Engineer: The binder covers a surface of the co-chaperone HscB homolog from Pseudomonadota, made of methionine-bearing and charged helical stretches and an adjoining polar loop.

The target sequence is: MNIDLTRNYFELFGFAENFSINQEQLAEKYRSFQSELHPDRFANASDQERRISVQTTAYVNEAYTTLKSDLKRSHYLLKLSDIEFNADTETSSDAAFLMQTMELHEQVEDASSADSPLEALDELSKQLKQQQQQLVDQFTNQYEDNDLDSAKETALKLQFYERLTDQVRKKQEQHEEELL

The starting design, a 68-residue minibinder, is: MTLRLQERLQKYIIWVHGTQLYDDAQEEAAKLSPGAAKRLMDAVTEKIKASERAFKRLGEAIAELEAQ

Modelled complex:
Amino acid sequence: MNIDLTRNYFELFGFAENFSINQEQLAEKYRSFQSELHPDRFANASDQERRISVQTTAYVNEAYTTLKSDLKRSHYLLKLSDIEFNADTETSSDAAFLMQTMELHEQVEDASSADSPLEALDELSKQLKQQQQQLVDQFTNQYEDNDLDSAKETALKLQFYERLTDQVRKKQEQHEEELL
Amino acid sequence: MTLRLQERLQKYIIWVHGTQLYDDAQEEAAKLSPGAAKRLMDAVTEKIKASERAFKRLGEAIAELEAQ
């Protein structure tokens, strides 16, 4: 097994340590790892080889999950630059941002009472994706400019849009189920 | 209106972080035995309660700054 667990997640997947990565190449490489690590390839392996393959699979899955998510990838990239934060207790202190996204949250909550809930949710989804992309671009520039304090603040803000997007998705699923 | 803004902001911040912690933990719990999954979700629930106190203090501080 040629998978090197001493490499960081970017190195493992063959990327430079940049926020922008090609998601299709990420998925392709992940599928290649899954093929190499399929349990059938270890059916006749020793107990040690099987334990190593389980450990390697867990590492590859964690790396994929981290690099796939804009939020997790931003946190991981900052961690590689020795910037840690406690996601449980740290958040953005940008009052204007917090109030703006709070109003979006309330609009998503109110969309279920709209005349056409799925249309309202679709419009909110488009708005949220556009605003999230602006933060993604902002983080990319800040990190490339080595402005790590600002990059950390931008990463904290990404969490809010990820939650809002998930809120919209869950409500869309709920209303679509009611149509069945 | 400042008190109502503070309460809305506190609830929103708590919702954002609480749902993130809960959903992340549910993903991990799905990989575990029922007993281990229950212990994980109980621990996460207590962690969410502790985080709520921290985020209430932040919402209070932000509301005070906006009133200045």
């Amino acid at each position: 097994m040629n998978i090197d667990l001493t490499r960081n997640y970017f190195e493992l997947f063959g990327f430079a340590e940049n926020f922008s990565i090609n998601q299709e190449q990420l998925a392709e490489k992940y599928r290649s790892f899954q093929s190499e690590l399929h349990p059938d390839r270890f059916a006749n392996a020793s107990d040690q080889e099987r334990r190593i393959s389980v450990q390697t699979t867990a590492y590859v899955n964690e790396a994929y999950t981290t690099l796939k998510s804009d939020l997790k990838r931003s946190h991981y990239l900052l961690k590689l630059s020795d910037i840690e934060f406690n996601a449980d207790t740290e958040t953005s202190s940008d009052a204007a941002f917090l109030m703006q996204t709070m109003e979006l949250h309330e609009q998503v909550e109110d969309a279920s009472s709209a005349d056409s809930p799925l249309e309202a949710l679709d419009e909110l989804s488009k708005q949220l994706k556009q605003q999230q992309q602006q933060l993604v671009d902002q983080f990319t520039n800040q990190y490339e400019d080595n402005d790590l304090d600002s990059a950390k603040e931008t990463a904290l803000k990404l969490q809010f849009y990820e939650r809002l997007t998930d809120q919209v998705r869950k409500k869309q699923e709920q209303h679509e189920e009611e149509l069945l | 209106m400042t008190l109502r803004l503070q309460e809305r902001l506190q609830k929103y911040i708590i919702w954002v972080h609480g749902t993130q912690l809960y959903d992340d933990a549910q993903e991990e719990a799905a990989k575990l035995s029922p007993g281990a999954a229950k212990r994980l979700m109980d621990a996460v629930t207590e962690k969410i309660k502790a985080s709520e106190r921290a985020f209430k203090r932040l919402g209070e501080a932000i509301a005070e700054l906006e009133a200045q």

Analyst: All the structures and binding outcomes we discuss are computed, not measured.

Engineer: The first candidate is R8W+Y12M, in binder helix 1. Arg8 rests on target Met102 and forms a salt bridge with Glu106. Tyr12 hydrogen-bonds to target Thr101 and lies against Met102, His105 and Phe160. Is predicted binding diminished?

Analyst: Yes, greatly, and the binder has no reliable placement. Losing either the charge pair or the aromatic ring could be responsible, but their effects cannot be separated.

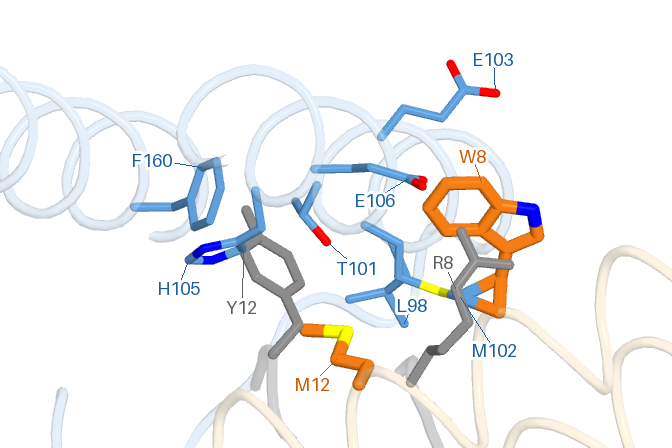
R8W+Y12M near target Met102, His105 and Glu106, with old side chains gray, new ones orange and target residues blue. Throughout, dashed lines are the polar contacts of just the one model drawn; the description keeps to bonds found in a majority of the models.

Engineer: R8Y+F55V replaces that same arginine along with Phe55, which reaches from helix 2 to Thr89 and Thr91 in the target loop. Is it predicted to strengthen or weaken binding?

Analyst: To weaken it severely, leaving the binding geometry uncertain. Tyrosine cannot make the salt bridge and valine has a short reach, so either may contribute.

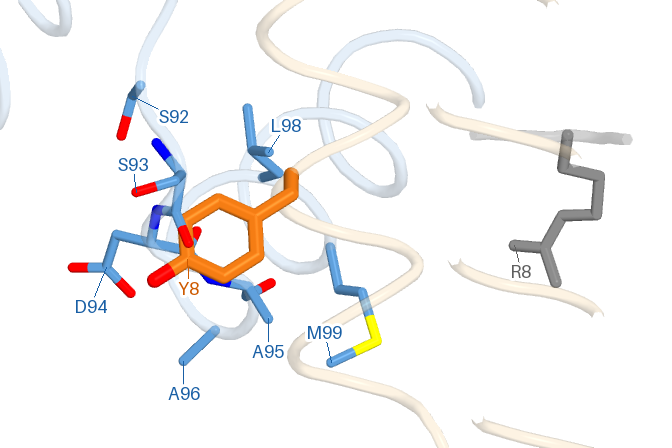
R8Y, with the variant overlaid on the earlier pose, near target Ser93, Ala95, Leu98 and Met99.

Engineer: Y12F keeps the ring lying against target His105 and Phe160 but removes the hydroxyl that bonds to Thr101. In the model, does it tighten or loosen the complex?

Analyst: It loosens it sharply, with no dependable arrangement. The starting design appears to rely on that hydroxyl, perhaps to hold the ring in position.

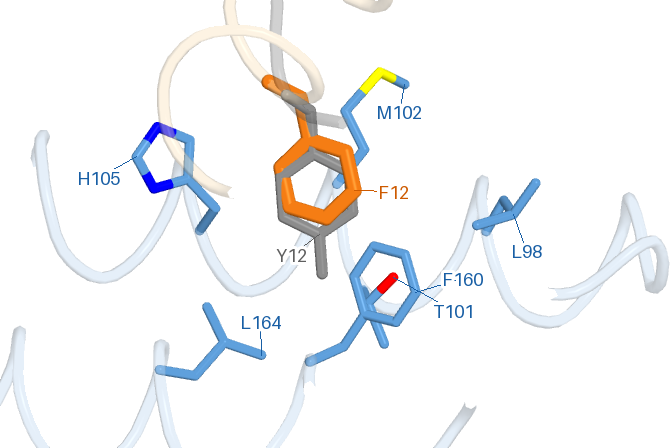
Y12F among target Thr101, Met102, His105 and Phe160.

Engineer: I13M changes a helix 1 isoleucine that only grazes target Leu98. Does predicted binding get worse or better?

Analyst: Worse, most likely, and the binder's position becomes uncertain. So faint a contact does not explain the loss, though methionine's greater flexibility might play a part.

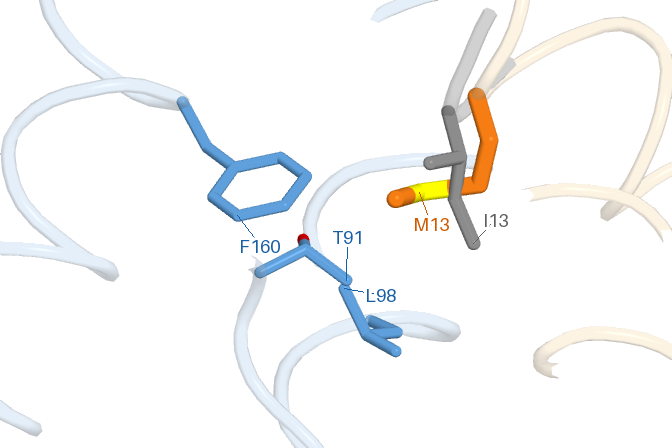
I13M beside target Thr91, Leu98 and Phe160.

Engineer: In helix 2, Leu58 just brushes target Thr91 and Ser92. Is L58Q something I'd regret ordering?

Analyst: No, predicted binding improves. Gln58 settles against target Thr91 and hydrogen-bonds to the backbone of Ser92. An amide probably suits this polar loop because it can pair with backbone groups, which leucine's side chain cannot. Binder Phe55 also gains contact with target Glu90, while binder Lys47 loses its packing against target Asp88. L58Q enters the parent sequence, the best design so far, against which each candidate is judged.

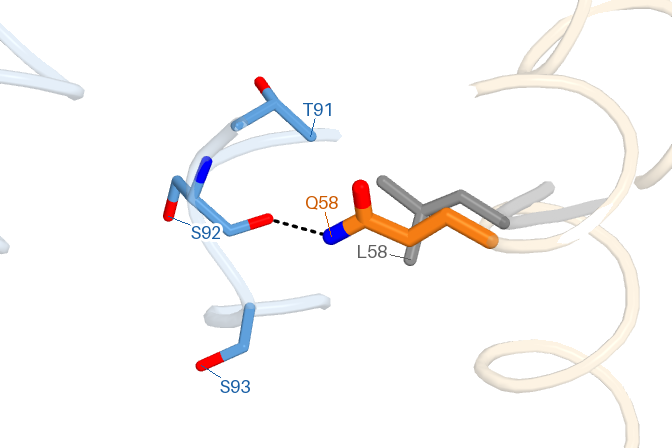
L58Q beside target Thr91, Ser92 and Ser93.

Engineer: W15L+Q20Y alters helix 1, where Trp15 lies against target His105, Arg163 and Gln167, and Gln20 also meets that arginine. Is modelled binding diminished?

Analyst: Yes, heavily, and no trustworthy complex emerges. Leucine probably cannot span the two target helices as tryptophan's broad ring does, although the added tyrosine may also interfere.

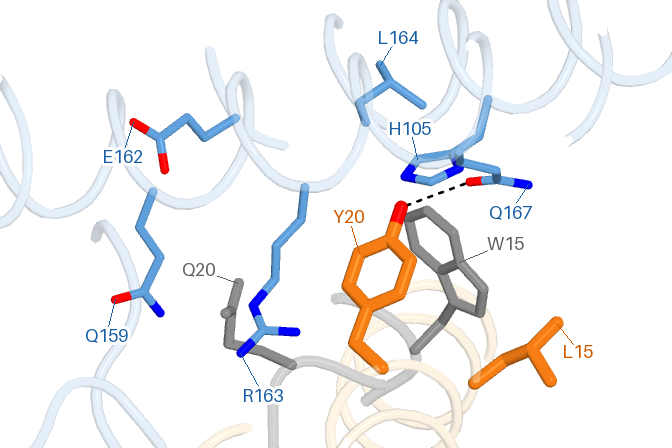
W15L+Q20Y near target His105, Arg163 and Gln167.

Engineer: On the same helix, Val16 fits against target Gln159, Phe160 and Arg163, and Thr19 hydrogen-bonds to that arginine. Is V16I+T19Y predicted to strengthen or weaken binding?

Analyst: To weaken it greatly, with the placement unresolved. Both side chains grow, so crowding around target Arg163 is plausible, but neither substitution can be blamed individually.

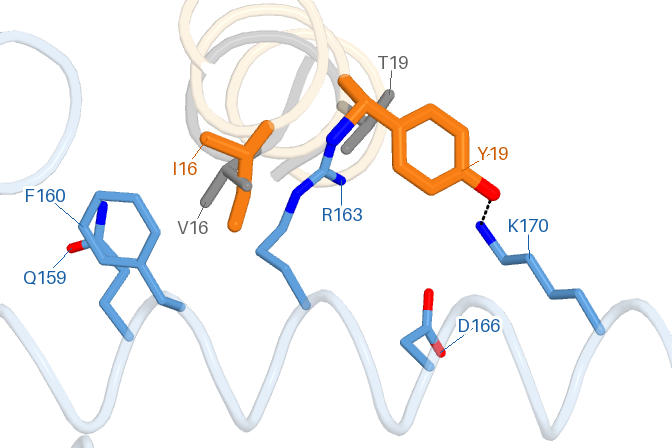
V16I+T19Y near target Gln159, Phe160 and Arg163.

Engineer: R8T+L9G shortens Arg8, the partner of target Glu106, and its neighbor Leu9, which covers target Leu98 and Met102. Does the modelled complex tighten or loosen?

Analyst: It loosens drastically and has no reliable geometry. Glycine removes hydrophobic contact and tends to destabilize helices, while threonine gives up the charge. The Arg8 replacements all fare badly, but each comes with another substitution, so the salt bridge's importance remains an inference.

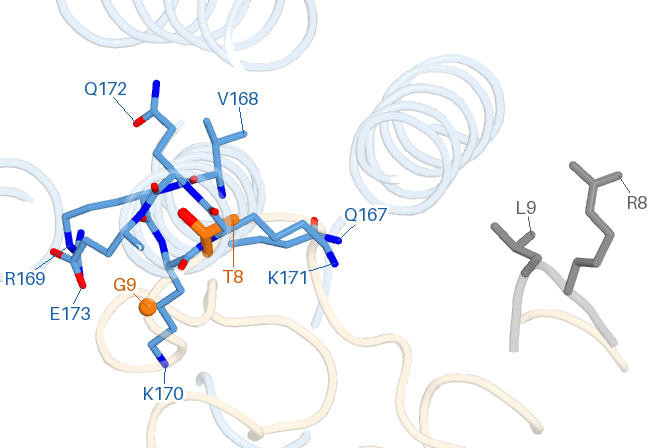
R8T+L9G, with the variant overlaid on the earlier pose, near target Gln167, Lys170 and Lys171.

Engineer: L21I+F55L involves both helices. Leu21 touches target Asp88, and Phe55 spreads along the target loop from Asp88 to Thr91. Is binding expected to get worse or better?

Analyst: Better, most likely, and both join the parent sequence. Ile21 still touches target Asp88, while Leu55 keeps only target Thr91. Binder Ile13 now packs against target Leu98, and binder Gln58 bonds to the backbone of target Thr91, though binder His17 loses its hydrogen bond to target Gln159. A smaller residue at 55 may let the loop settle differently, but the gain belongs to the pair, and the earlier valine candidate cautions against assuming smaller is better.

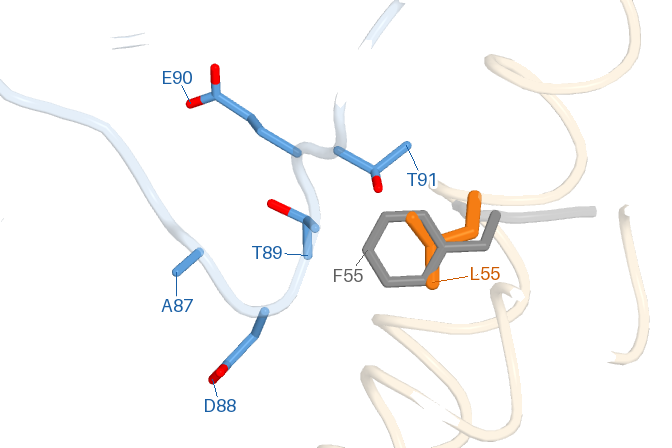
F55L beside the target loop from Ala87 to Thr91.

Engineer: Binder Tyr12 now bonds to both the side chain and backbone of target Thr101, with its ring against Met102, His105 and Phe160. Would I regret ordering Y12A?

Analyst: Probably, since predicted binding gets far worse and the binder cannot be placed with confidence. Alanine removes ring and hydroxyl together, presumably leaving a gap between the target helices.

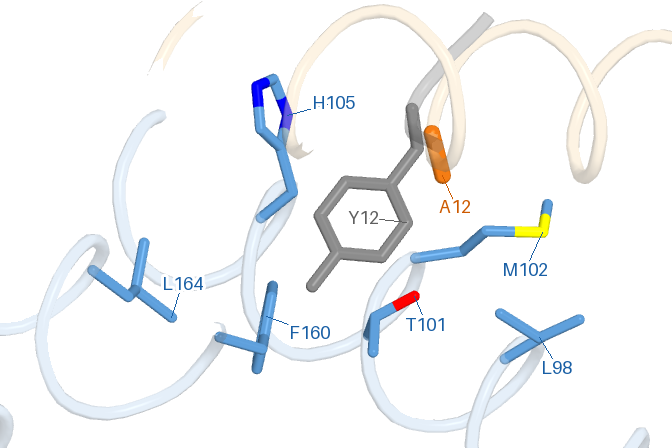
Y12A among target Thr101, Met102, His105 and Phe160.

Engineer: L9Y+K47F adds an aromatic ring to each helix. Leu9 contacts target Leu98, Met99 and Met102, and Lys47 forms a salt bridge with target Asp88. Is predicted binding diminished?

Analyst: Yes, substantially, and the binder shifts. Tyr9 retains only target Leu98, and Phe47 finds no lasting partner. Binder Ile13 loses its packing, binder Tyr12 loses its bond to the target backbone, and binder Asp24 approaches the similarly charged target Asp88. Tyrosine may fit the hydrophobic patch poorly, and the missing salt bridge could add to the damage.

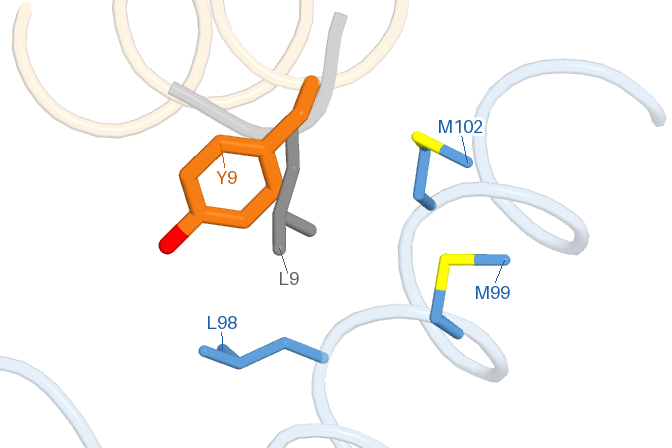
L9Y beside target Leu98, Met99 and Met102.

Engineer: Asp23 in helix 1 forms salt bridges with target Arg163 and Lys170, close to the negative Asp166. Ala54 in helix 2 touches target Thr89. Does D23T+A54G tighten or loosen the modelled complex?

Analyst: It loosens it greatly. Thr23 manages only a hydrogen bond to target Arg163, and Gly54 makes no persistent contact. Binder His17 trades packing against target Thr91 for Asp88, and binder Tyr12 and Ile13 also lose contacts. A neutral threonine probably cannot replace the charge attraction, and glycine may also make helix 2 less stable.

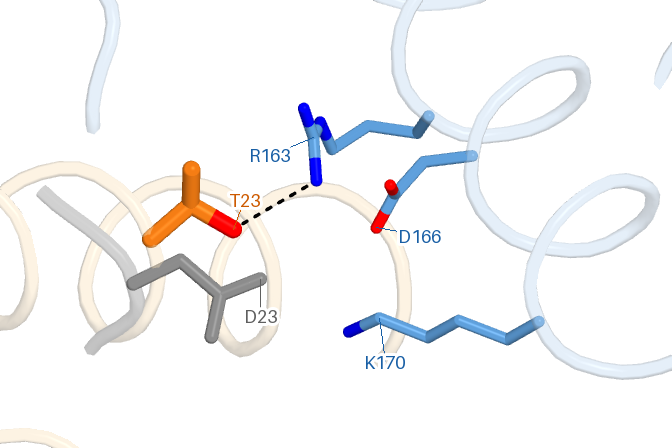
D23T near target Arg163, Asp166 and Lys170.

Engineer: A54V+G59V enlarges that alanine beside target Thr89, plus a helix 2 glycine with no regular target contact. Does predicted binding get worse or better?

Analyst: Better, most likely, so both enter the parent sequence. Val54 stays against target Thr89, which binder Leu55 now reaches too, while Val59 still has no regular partner. Binder Val16 gains contact with target Gln159, and binder Leu9 loses target Met99. Fuller packing against the loop could explain the gain, as could replacing a flexible glycine.

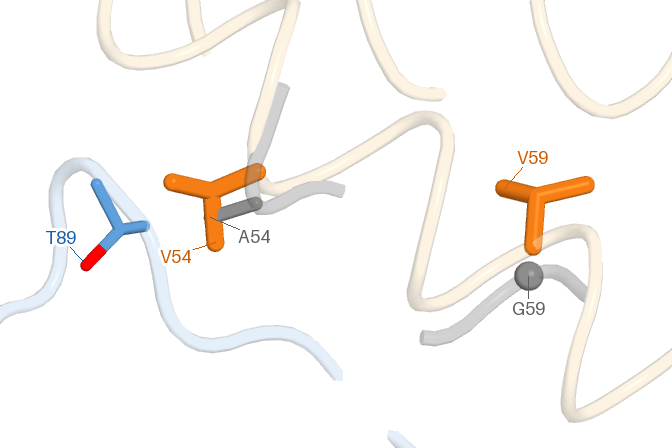
A54V+G59V with target Thr89.

Engineer: D23P changes only the aspartate paired with target Arg163 and Lys170. Is that an order I'd regret?

Analyst: Probably, as computed binding falls steeply. Pro23 has no stable target contact, and salt bridges from binder Glu27 to target Lys72 and binder Lys31 to target Glu62 disappear too. As with threonine, the lost charge is a likely cause, and proline may also distort the helix.

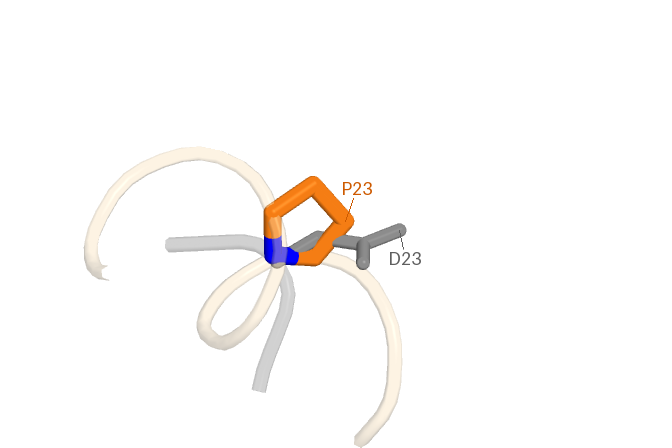
D23P, with the old binder overlaid on the new pose and no target residue near enough to draw.

Engineer: Consider Y12F in the current parent sequence, where Tyr12 still bonds to target Thr101 and lies against Met102, His105 and Phe160. Is it predicted to strengthen or weaken binding?

Analyst: Neither; predicted binding stays about the same, and the parent keeps tyrosine. Phe12 preserves the packing without the hydrogen bonds, and binder Lys31 loses its bridge to target Glu62. This substitution is very costly in the starting design, so the intervening changes may have made the interface less dependent on the hydroxyl.

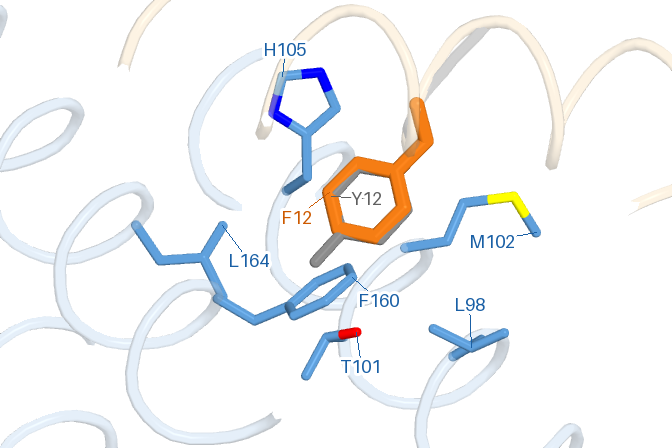
Y12F surrounded by target Thr101, Met102, His105 and Phe160.

Engineer: Leu5, near the start of helix 1, leans on target Met99. In the model, does L5Q tighten or loosen the complex?

Analyst: Neither, to any clear degree, so Leu5 stays. Gln5 leans on the same methionine, suggesting that this peripheral contact does not require a strictly hydrophobic side chain.

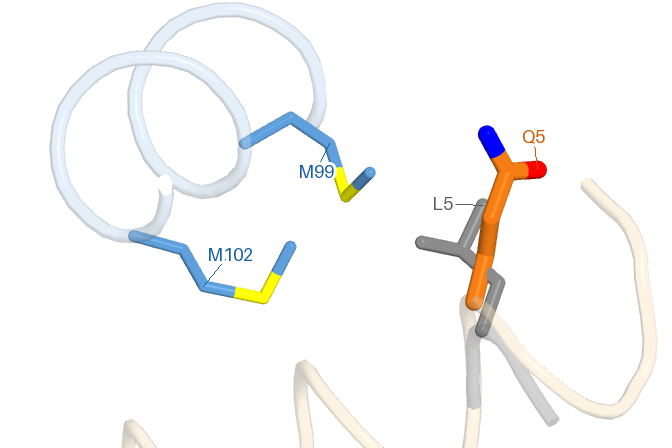
L5Q beside target Met99 and Met102.

Engineer: L5Q+L65A combines that change beside target Met99 with trimming a helix 2 leucine that has no consistent target contact. Does expected binding get worse or better?

Analyst: Most likely neither, and the parent sequence is unchanged. Gln5 still meets target Met99, as binder Leu9 now does, and binder Ile62 reaches target Ser93. These added contacts bring no clear benefit, and both substituted positions appear tolerant.

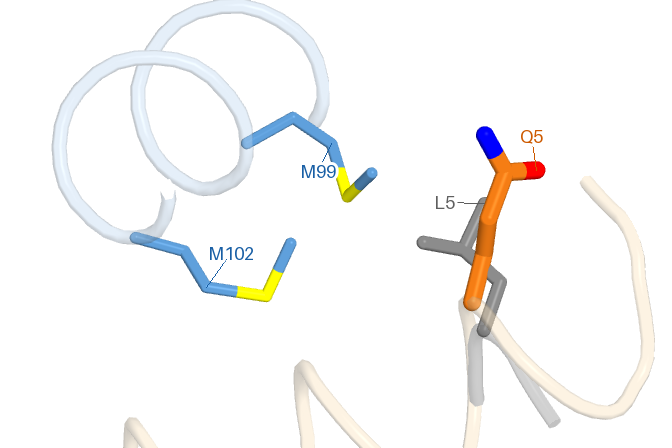
L5Q from the paired substitution, with target Met99 and Met102.

Engineer: Which design is best overall?

Analyst: The one carrying L21I+A54V+F55L+L58Q+G59V, which is predicted to bind far better than the start and has a confidently modelled interface.

Its sequence is: MTLRLQERLQKYIIWVHGTQIYDDAQEEAAKLSPGAAKRLMDAVTEKIKASERVLKRQVEAIAELEAQ

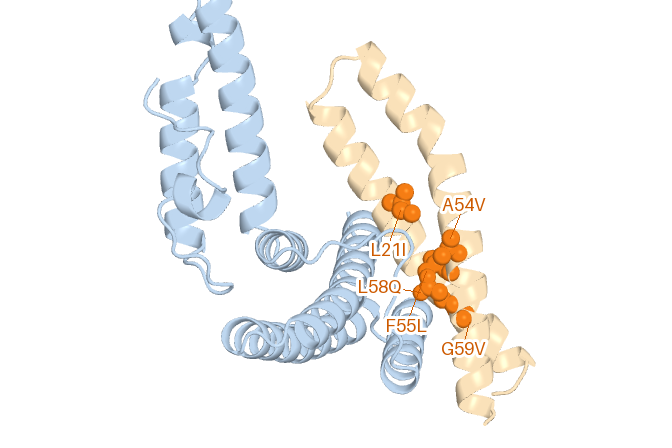
The whole final complex, with the target pale blue, the binder pale orange and side chains that differ from the start as orange spheres.

Engineer: What does this target want from a binder?

Analyst: Along helix 1, the predictions favor an aromatic ring at 12 against target Met102, His105 and Phe160, with tyrosine the safer choice across backgrounds. They favor isoleucine over methionine at 13, and aspartate at 23 facing target Arg163 and Lys170. Binder Arg8, Leu9, Trp15, Val16 and Thr19 also look worth keeping, as does Lys47 on helix 2, though that evidence comes from paired substitutions.

Against the target loop, they favor glutamine at 58 for hydrogen bonds to the backbone, and moderate aliphatic side chains at 54 and 55, whose benefits come jointly with Val59 and Ile21 respectively. Binder positions 5 and 65 allow some freedom. The predictions argue against removing the ring at 12, giving up salt bridges, introducing bulky aromatics at 9, 19 or 20, and putting glycine or proline into the contacting helices.